Client: A lone histidine sits on a helix in this site, with aspartates and alanines around it. The target is a pyridoxamine 5'-phosphate oxidase N-terminal domain-containing protein from Microbacteriaceae.

Its sequence is: MLTDDARSFLSEYHLATLSTVGRSGRVHAVPVGFTYEDGVVRVIGSRGTQKFVNAARSGRASICSVDGGRWISFEGTARVSDDADAVAHAVDLYAARYRQPRVNPDRVVLEIAVERTLGSAALRA

The starting binder is this nanobody: QWQLVESGGGLVQAGGSLRLSCTASGFTISTFLMGWYRQTAGNEREWVAFIVRRGGTNYADSVKGRFTISRDNAKNTVYLQMNSLKPEDTAVYYCAAMNYLGGKSLRYWGQGTPVTVSS

The two are predicted to dock like this:
Amino acid sequence: MLTDDARSFLSEYHLATLSTVGRSGRVHAVPVGFTYEDGVVRVIGSRGTQKFVNAARSGRASICSVDGGRWISFEGTARVSDDADAVAHAVDLYAARYRQPRVNPDRVVLEIAVERTLGSAALRA
Amino acid sequence: QWQLVESGGGLVQAGGSLRLSCTASGFTISTFLMGWYRQTAGNEREWVAFIVRRGGTNYADSVKGRFTISRDNAKNTVYLQMNSLKPEDTAVYYCAAMNYLGGKSLRYWGQGTPVTVSS
């Protein structure tokens, strides 16, 4: 269960680094927007990009969001979905946190079922 | 059944204020992402403001600093306080309730309340 400070952090405008593992074992790390709801981290973007290719193949992903001394990290089982309902929900959550994303017919959603949470002391559950 | 009912629209002079209300019946808004959209003739509905289940808010750039969304879960109602209104804010304003249950994206709409801002 998240602390009140963690819930506040996750509603604030903070980007994160999404880390995934490529076919060669190389770590791929890129900035993303993300949302957290009920133990699921969501990242939207275009199908076929490296972060989604990696996550779909490995079934794993990690996300870390930092603002000064405040930080939170989520790790877990990853899947990439093009299901219209899953994508629509992820878009609504993204817009509620950040802004309305541009129209993108190639959009997919990476969903991370959170298995481990790390963070700075005030954000740790 | 599920119903959202907007109220508080009307005619107002530029620079004025209005407060829109949206009351739900047949469900509780506490677990829903709630939002306001607006629509002018011949155009798609545009997003205006969101409020998430736990109170975080976000706004379209065109309304930031002028509009405030809030919710009162005890009254099953979401509000849009609109200040410093401009003629370009003229639209039909719709309340929306959104959730994701059983693998389905849910989106319910009110019937809309017209707002006219005169110059």

Consultant: The histidine is the target's His89, and the nanobody is modelled against this site through its three binding loops, CDR1 to CDR3. Numbering runs sequentially along each chain, not by an antibody scheme. Every structure and effect on binding here comes from computation, not experiment. Each mutant is compared with the template, the best design so far.

Client: The binder's Tyr100, in CDR3, lies against the target's Asp85, Ala86 and His89. What does Y100R do?

Consultant: It is predicted to weaken binding greatly, and the template stays. The mutant has no reliable placement on the target. Arginine might seem a good partner for an aspartate, but its flexible chain probably cannot stand in for a flat ring.

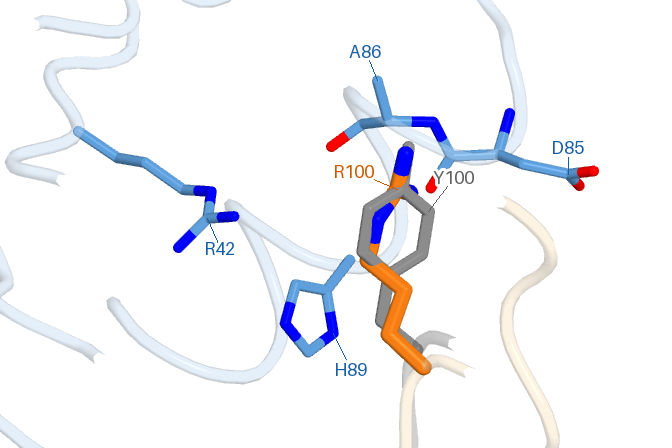
Y100R near target Asp85, Ala86 and His89, with the old side chain gray, the new one orange and target residues blue. Here and below, any dashes link polar atoms that lie close in one sampled model; the description keeps to bonds found in a majority of the models.

Client: What about Y100L with N58Y? The binder's Asn58, in CDR2, touches target Ala96 and hydrogen-bonds to the target backbone at Ala95 and Tyr98.

Consultant: That mutant ranks far lower, and its binding geometry is uncertain. Losing either the small hydrogen-bonding amide or the ring at position 100 could be responsible.

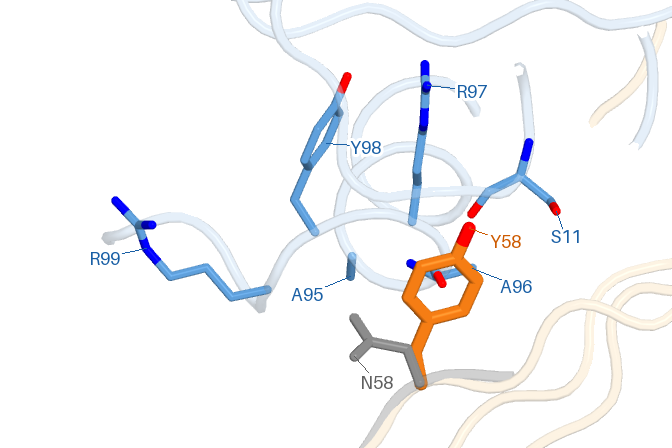
N58Y, overlaid on the template's pose, near target Ala95, Ala96 and Tyr98.

Client: The binder's Leu33, in CDR1, rests on target Asp92 and Ala96, while binder Asn99, in CDR3, grazes target His89. How do L33S and N99G fare together?

Consultant: They bring a large predicted loss, with no dependable complex to inspect. Serine may leave a gap against the helix, and glycine may loosen CDR3, but their effects cannot be separated.

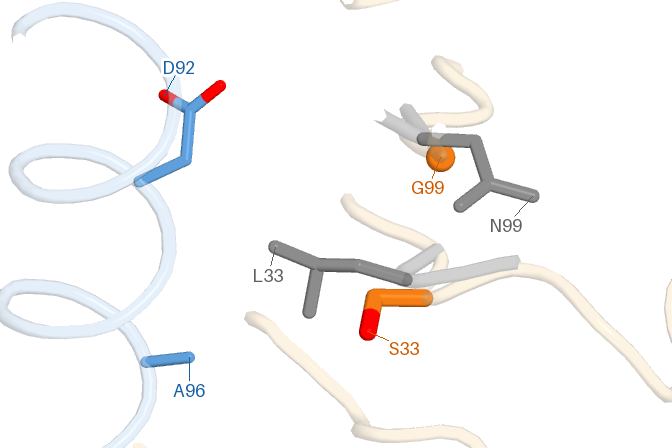
L33S and N99G, overlaid on the template's pose, with target Asp92 and Ala96.

Client: The binder's Arg54, in CDR2, lies against target Arg7, their positive charges close together. What happens with R54W?

Consultant: It is predicted to strengthen binding greatly, and this mutant becomes the template. Trp54 still contacts target Arg7 and adds a hydrogen bond to target Ser11. The likely benefit is that repulsion disappears, while the broad aromatic ring offers a surface that suits arginine.

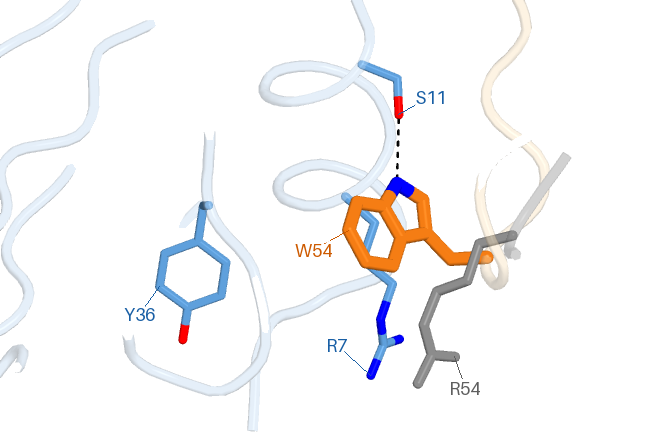
R54W beside target Arg7, Ser11 and Tyr36.

Client: The binder's Lys104, in CDR3, forms a salt bridge with target Asp85. And K104L?

Consultant: The replacement is predicted to be strongly deleterious. No trustworthy arrangement emerges, plausibly because leucine leaves an oily group where the aspartate had a positive partner.

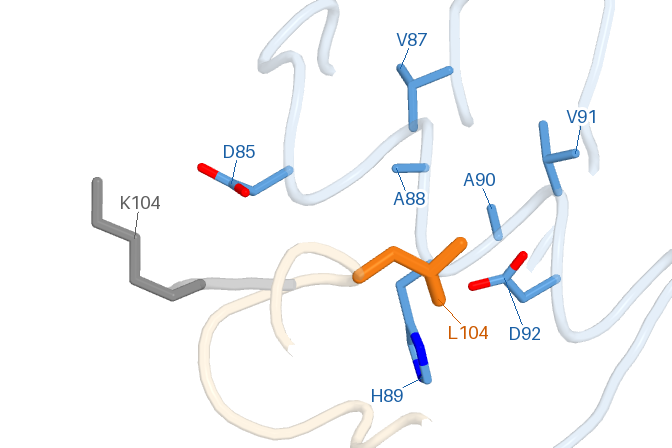
K104L, overlaid on the template's pose, near target Asp85, Ala88 and His89.

Client: Back at the binder's Tyr100, on target Asp85, Ala86 and His89, how does Y100S compare?

Consultant: It ranks far lower than the template, and where it would sit is unclear. Serine has a hydroxyl, as tyrosine does, but it is probably much too short to cover the same stretch of helix.

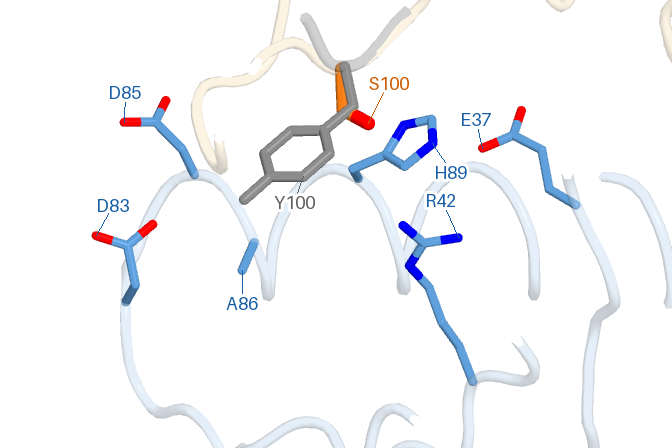
Y100S, overlaid on the template's pose, near target Asp85, Ala86 and His89.

Client: The binder's Ser105, in CDR3, touches target Asp85 and hydrogen-bonds to it through its own backbone. Suppose S105G accompanies L33I, at the leucine on target Asp92 and Ala96?

Consultant: The pair is predicted to weaken binding sharply, and the mutant cannot be placed with confidence. Isoleucine branches closer to the backbone than leucine, which may spoil the fit. Glycine could keep a backbone bond but might make the loop too mobile.

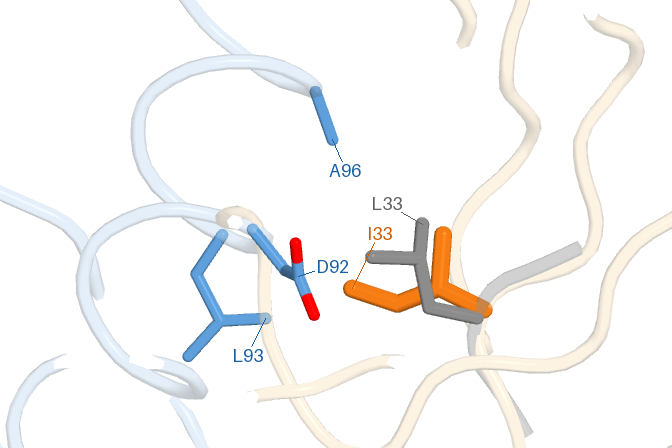
L33I, overlaid on the template's pose, near target Asp92, Leu93 and Ala96.

Client: What does L33V do on its own, at that same contact with target Asp92 and Ala96?

Consultant: The predicted loss is large, and this time it belongs to position 33 alone. The new contacts are uncertain. Valine is hydrophobic too, but it is shorter and branches earlier, so the helix seems to need leucine's reach and shape as well as its oily character.

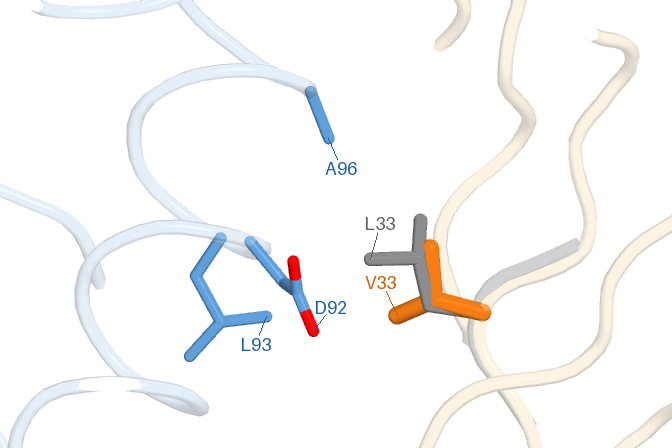
L33V, overlaid on the template's pose, near target Asp92, Leu93 and Ala96.

Client: Target Asp92 also forms a salt bridge with the binder's Arg107, in CDR3. What is the effect of R107N?

Consultant: It is predicted to be highly deleterious, with no reliable model of the complex. Asparagine is polar but uncharged and much shorter, so the likely cost is the missing salt bridge.

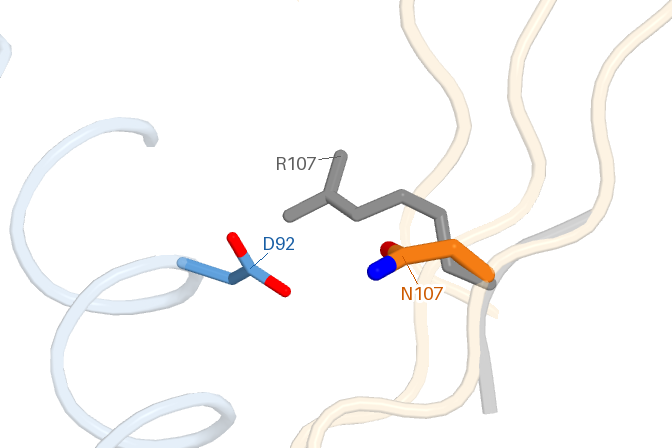
R107N, overlaid on the template's pose, with target Asp92.

Client: The binder's Gly103, in CDR3, only brushes target Asp83 and Asp85. How does G103L do with Y100F, at the tyrosine on target Asp85, Ala86 and His89?

Consultant: That mutant ranks much lower, and its orientation on the target is unresolved. Phenylalanine keeps the ring and drops only the hydroxyl, while leucine adds bulk where the loop may need glycine's freedom to turn. Either could matter, so this does not show that the hydroxyl is essential.

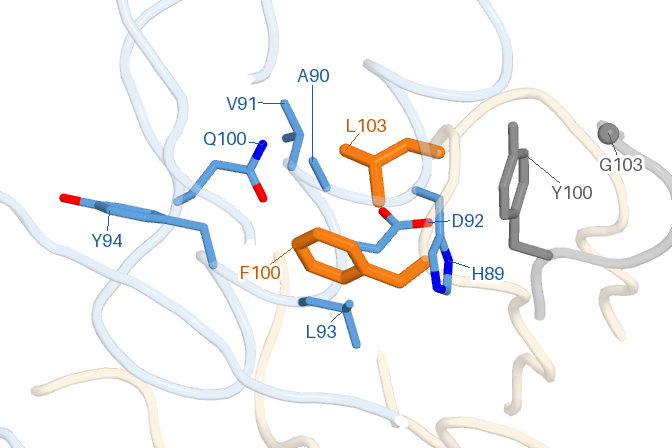
Y100F and G103L, overlaid on the template's pose, with target His89, Asp92 and Leu93.

Client: In the current template, binder Asn58 touches target Ala96 and hydrogen-bonds to the target backbone at Ala96, Arg97 and Tyr98. Binder Leu33 still meets target Asp92 and Ala96. What about L33W with N58D?

Consultant: Together they are predicted to weaken binding severely, leaving no contacts that can be trusted. Tryptophan may be too large for leucine's space. Aspartate is about the size of asparagine, but its side chain cannot donate hydrogen bonds to backbone carbonyls. Neither explanation is tested separately.

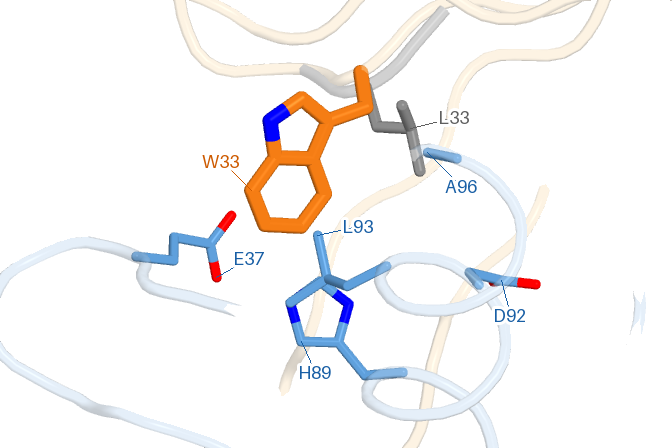
L33W, overlaid on the template's pose, near target His89, Asp92 and Ala96.

Client: The binder's Gly56, in CDR2, just reaches target Ser11, and binder Ser105 sits on target Asp85 with its backbone hydrogen bond. What comes of G56A with S105H?

Consultant: There is a predicted gain, and both replacements join Trp54 in the template. His105 keeps the backbone bond and the contact with target Asp85, now also lies against target Ala88 and His89, and hydrogen-bonds to target Asp92. Ala56 hardly touches target Ser11, just like the glycine. The contacts suggest that histidine helps by spanning more of the helix, but no mutant isolates it, and alanine could contribute by stiffening CDR2.

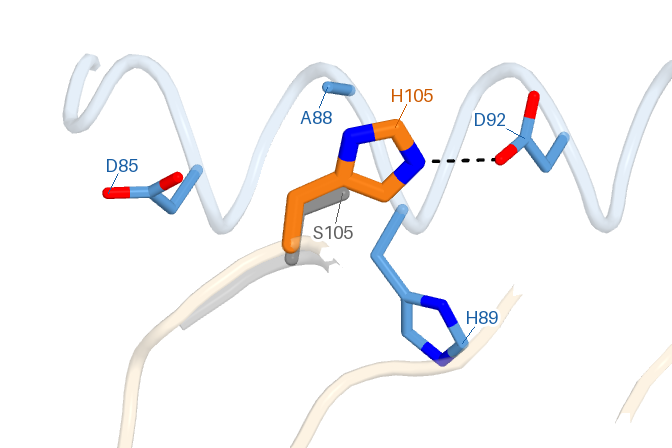
S105H beside target Asp85, Ala88, His89 and Asp92.

Client: With binder His105 on those helix residues, and binder Asn99 still skimming target His89, how do H105V and N99Y fare?

Consultant: They give a large predicted loss, so the template keeps its histidine and asparagine. No convincing placement is found. Valine cannot make a side-chain hydrogen bond to target Asp92, and tyrosine may crowd the loop near target His89. Either or both could be at fault.

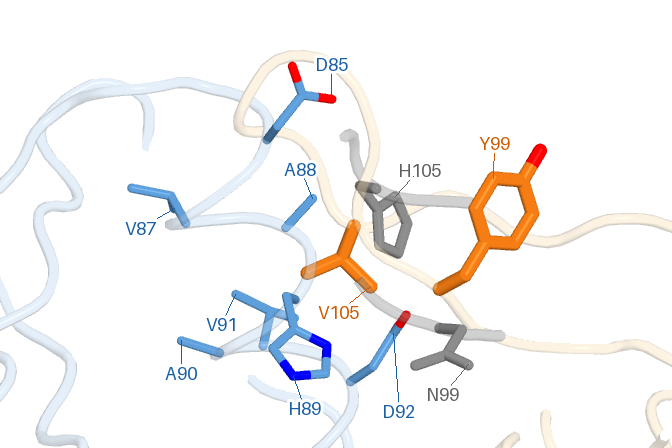
H105V and N99Y, overlaid on the template's pose, near target Asp85, Ala88, His89 and Asp92.

Client: The binder's Tyr100 still covers target Asp85, Ala86 and His89. What does Y100H do?

Consultant: It ranks lower, though the drop is milder than for the other replacements at this position so far. His100 stays against target His89 but loses the contacts with target Asp85 and Ala86. A smaller aromatic ring seems to do only part of tyrosine's job.

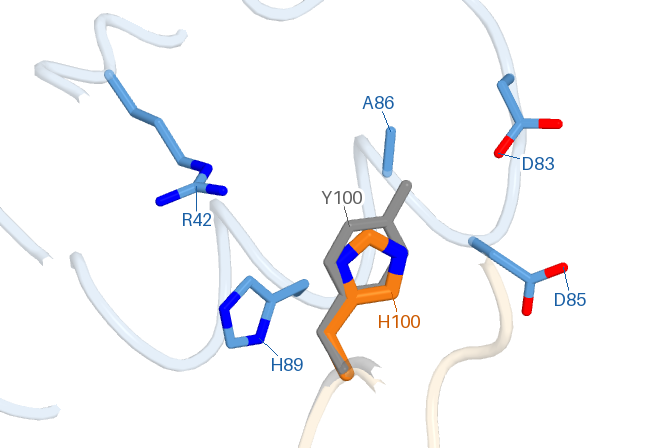
Y100H near target Asp85, Ala86 and His89.

Client: The binder's Arg53, in CDR2, makes salt bridges with target Glu37 and Asp38. What if R53Y is combined with L33D, at the leucine on target Asp92 and Ala96?

Consultant: The combination is predicted to be strongly deleterious, and the structure of the complex is in doubt. Both changes plausibly work against an acidic surface: tyrosine gives up the salt bridges, and aspartate would put a negative charge beside target Asp92. Their shares of the loss are unknown.

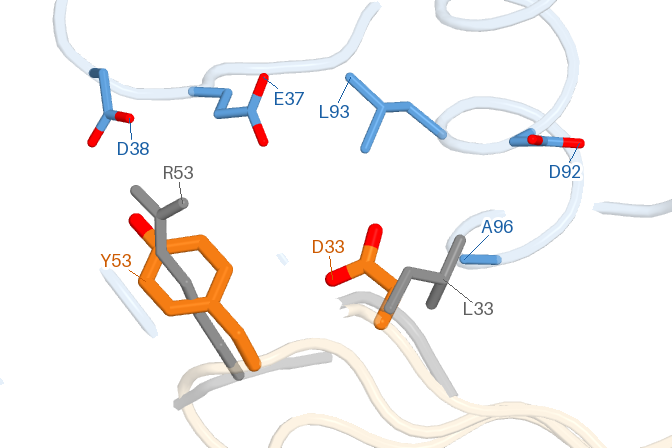
L33D and R53Y, overlaid on the template's pose, near target Glu37, Asp38, Asp92 and Ala96.

Client: And L33R with Y100M? These replace the binder's leucine on target Asp92 and Ala96 and its tyrosine on target Asp85, Ala86 and His89.

Consultant: This mutant ranks far lower, with no dependable binding geometry. Arginine could in principle pair with target Asp92, but it may be too long and polar for the space by target Ala96. Methionine is hydrophobic but lacks a rigid, flat face. Again, the loss cannot be assigned to just one.

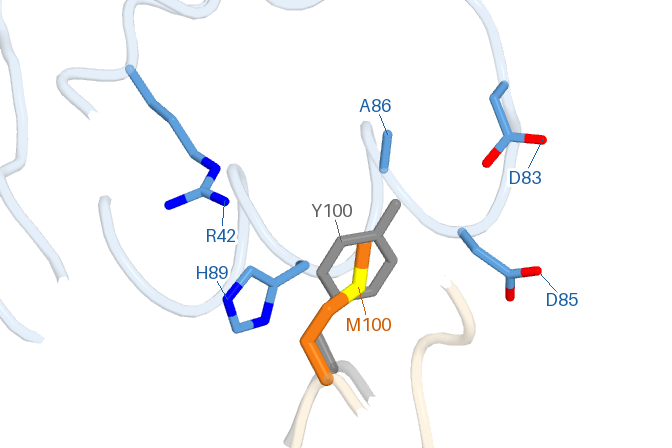
Y100M near target Asp85, Ala86 and His89.

Client: Which design is best overall?

Consultant: The one carrying R54W, G56A and S105H. It ranks far higher than the starting nanobody, and its interface is predicted with confidence.

Its sequence is: QWQLVESGGGLVQAGGSLRLSCTASGFTISTFLMGWYRQTAGNEREWVAFIVRWGATNYADSVKGRFTISRDNAKNTVYLQMNSLKPEDTAVYYCAAMNYLGGKHLRYWGQGTPVTVSS

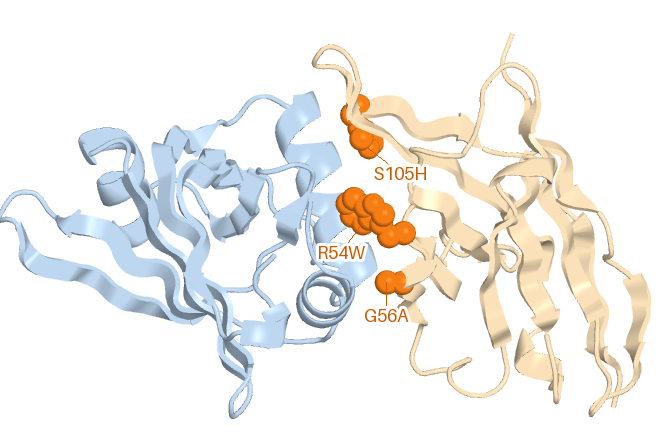
The whole final complex, with the target pale blue, the binder pale orange and the side chains from R54W, G56A and S105H as orange spheres.

Client: So what does this target want from a binder?

Consultant: The predictions favor close coverage of the target helix from Asp85 to Ala96. At one end, that means a large aromatic ring at binder position 100, where tyrosine is the best of those tried, and a histidine at 105 that both lies along the helix and hydrogen-bonds to it. Farther along, the binder's hydrophobic Leu33 and Met98 meet target Asp92, and its Phe50 rests on target Ala95 and Ala96. Met98 and Phe50 are never replaced, so their roles are inferred from contacts alone. The small amide of binder Asn58 bonds to the target backbone where the helix ends.

They also favor positive side chains facing the target's acids: binder Arg53 for target Glu37 and Asp38, and binder Arg107 for target Asp92. Binder Lys104 looks worth keeping too, although its salt bridge to target Asp85 is not among the final model's main contacts. Opposite target Arg7, they prefer an uncharged aromatic, binder Trp54, whose contact with the arginine persists in the final model while its bond to target Ser11 does not.

The single replacements argue against shortening Leu33, shrinking or removing the ring of Tyr100, neutralizing Lys104 or Arg107, and placing a positive charge next to target Arg7. In these predictions, the gains come with relieving a charge clash and reaching more of the helix while the existing contacts stay in place.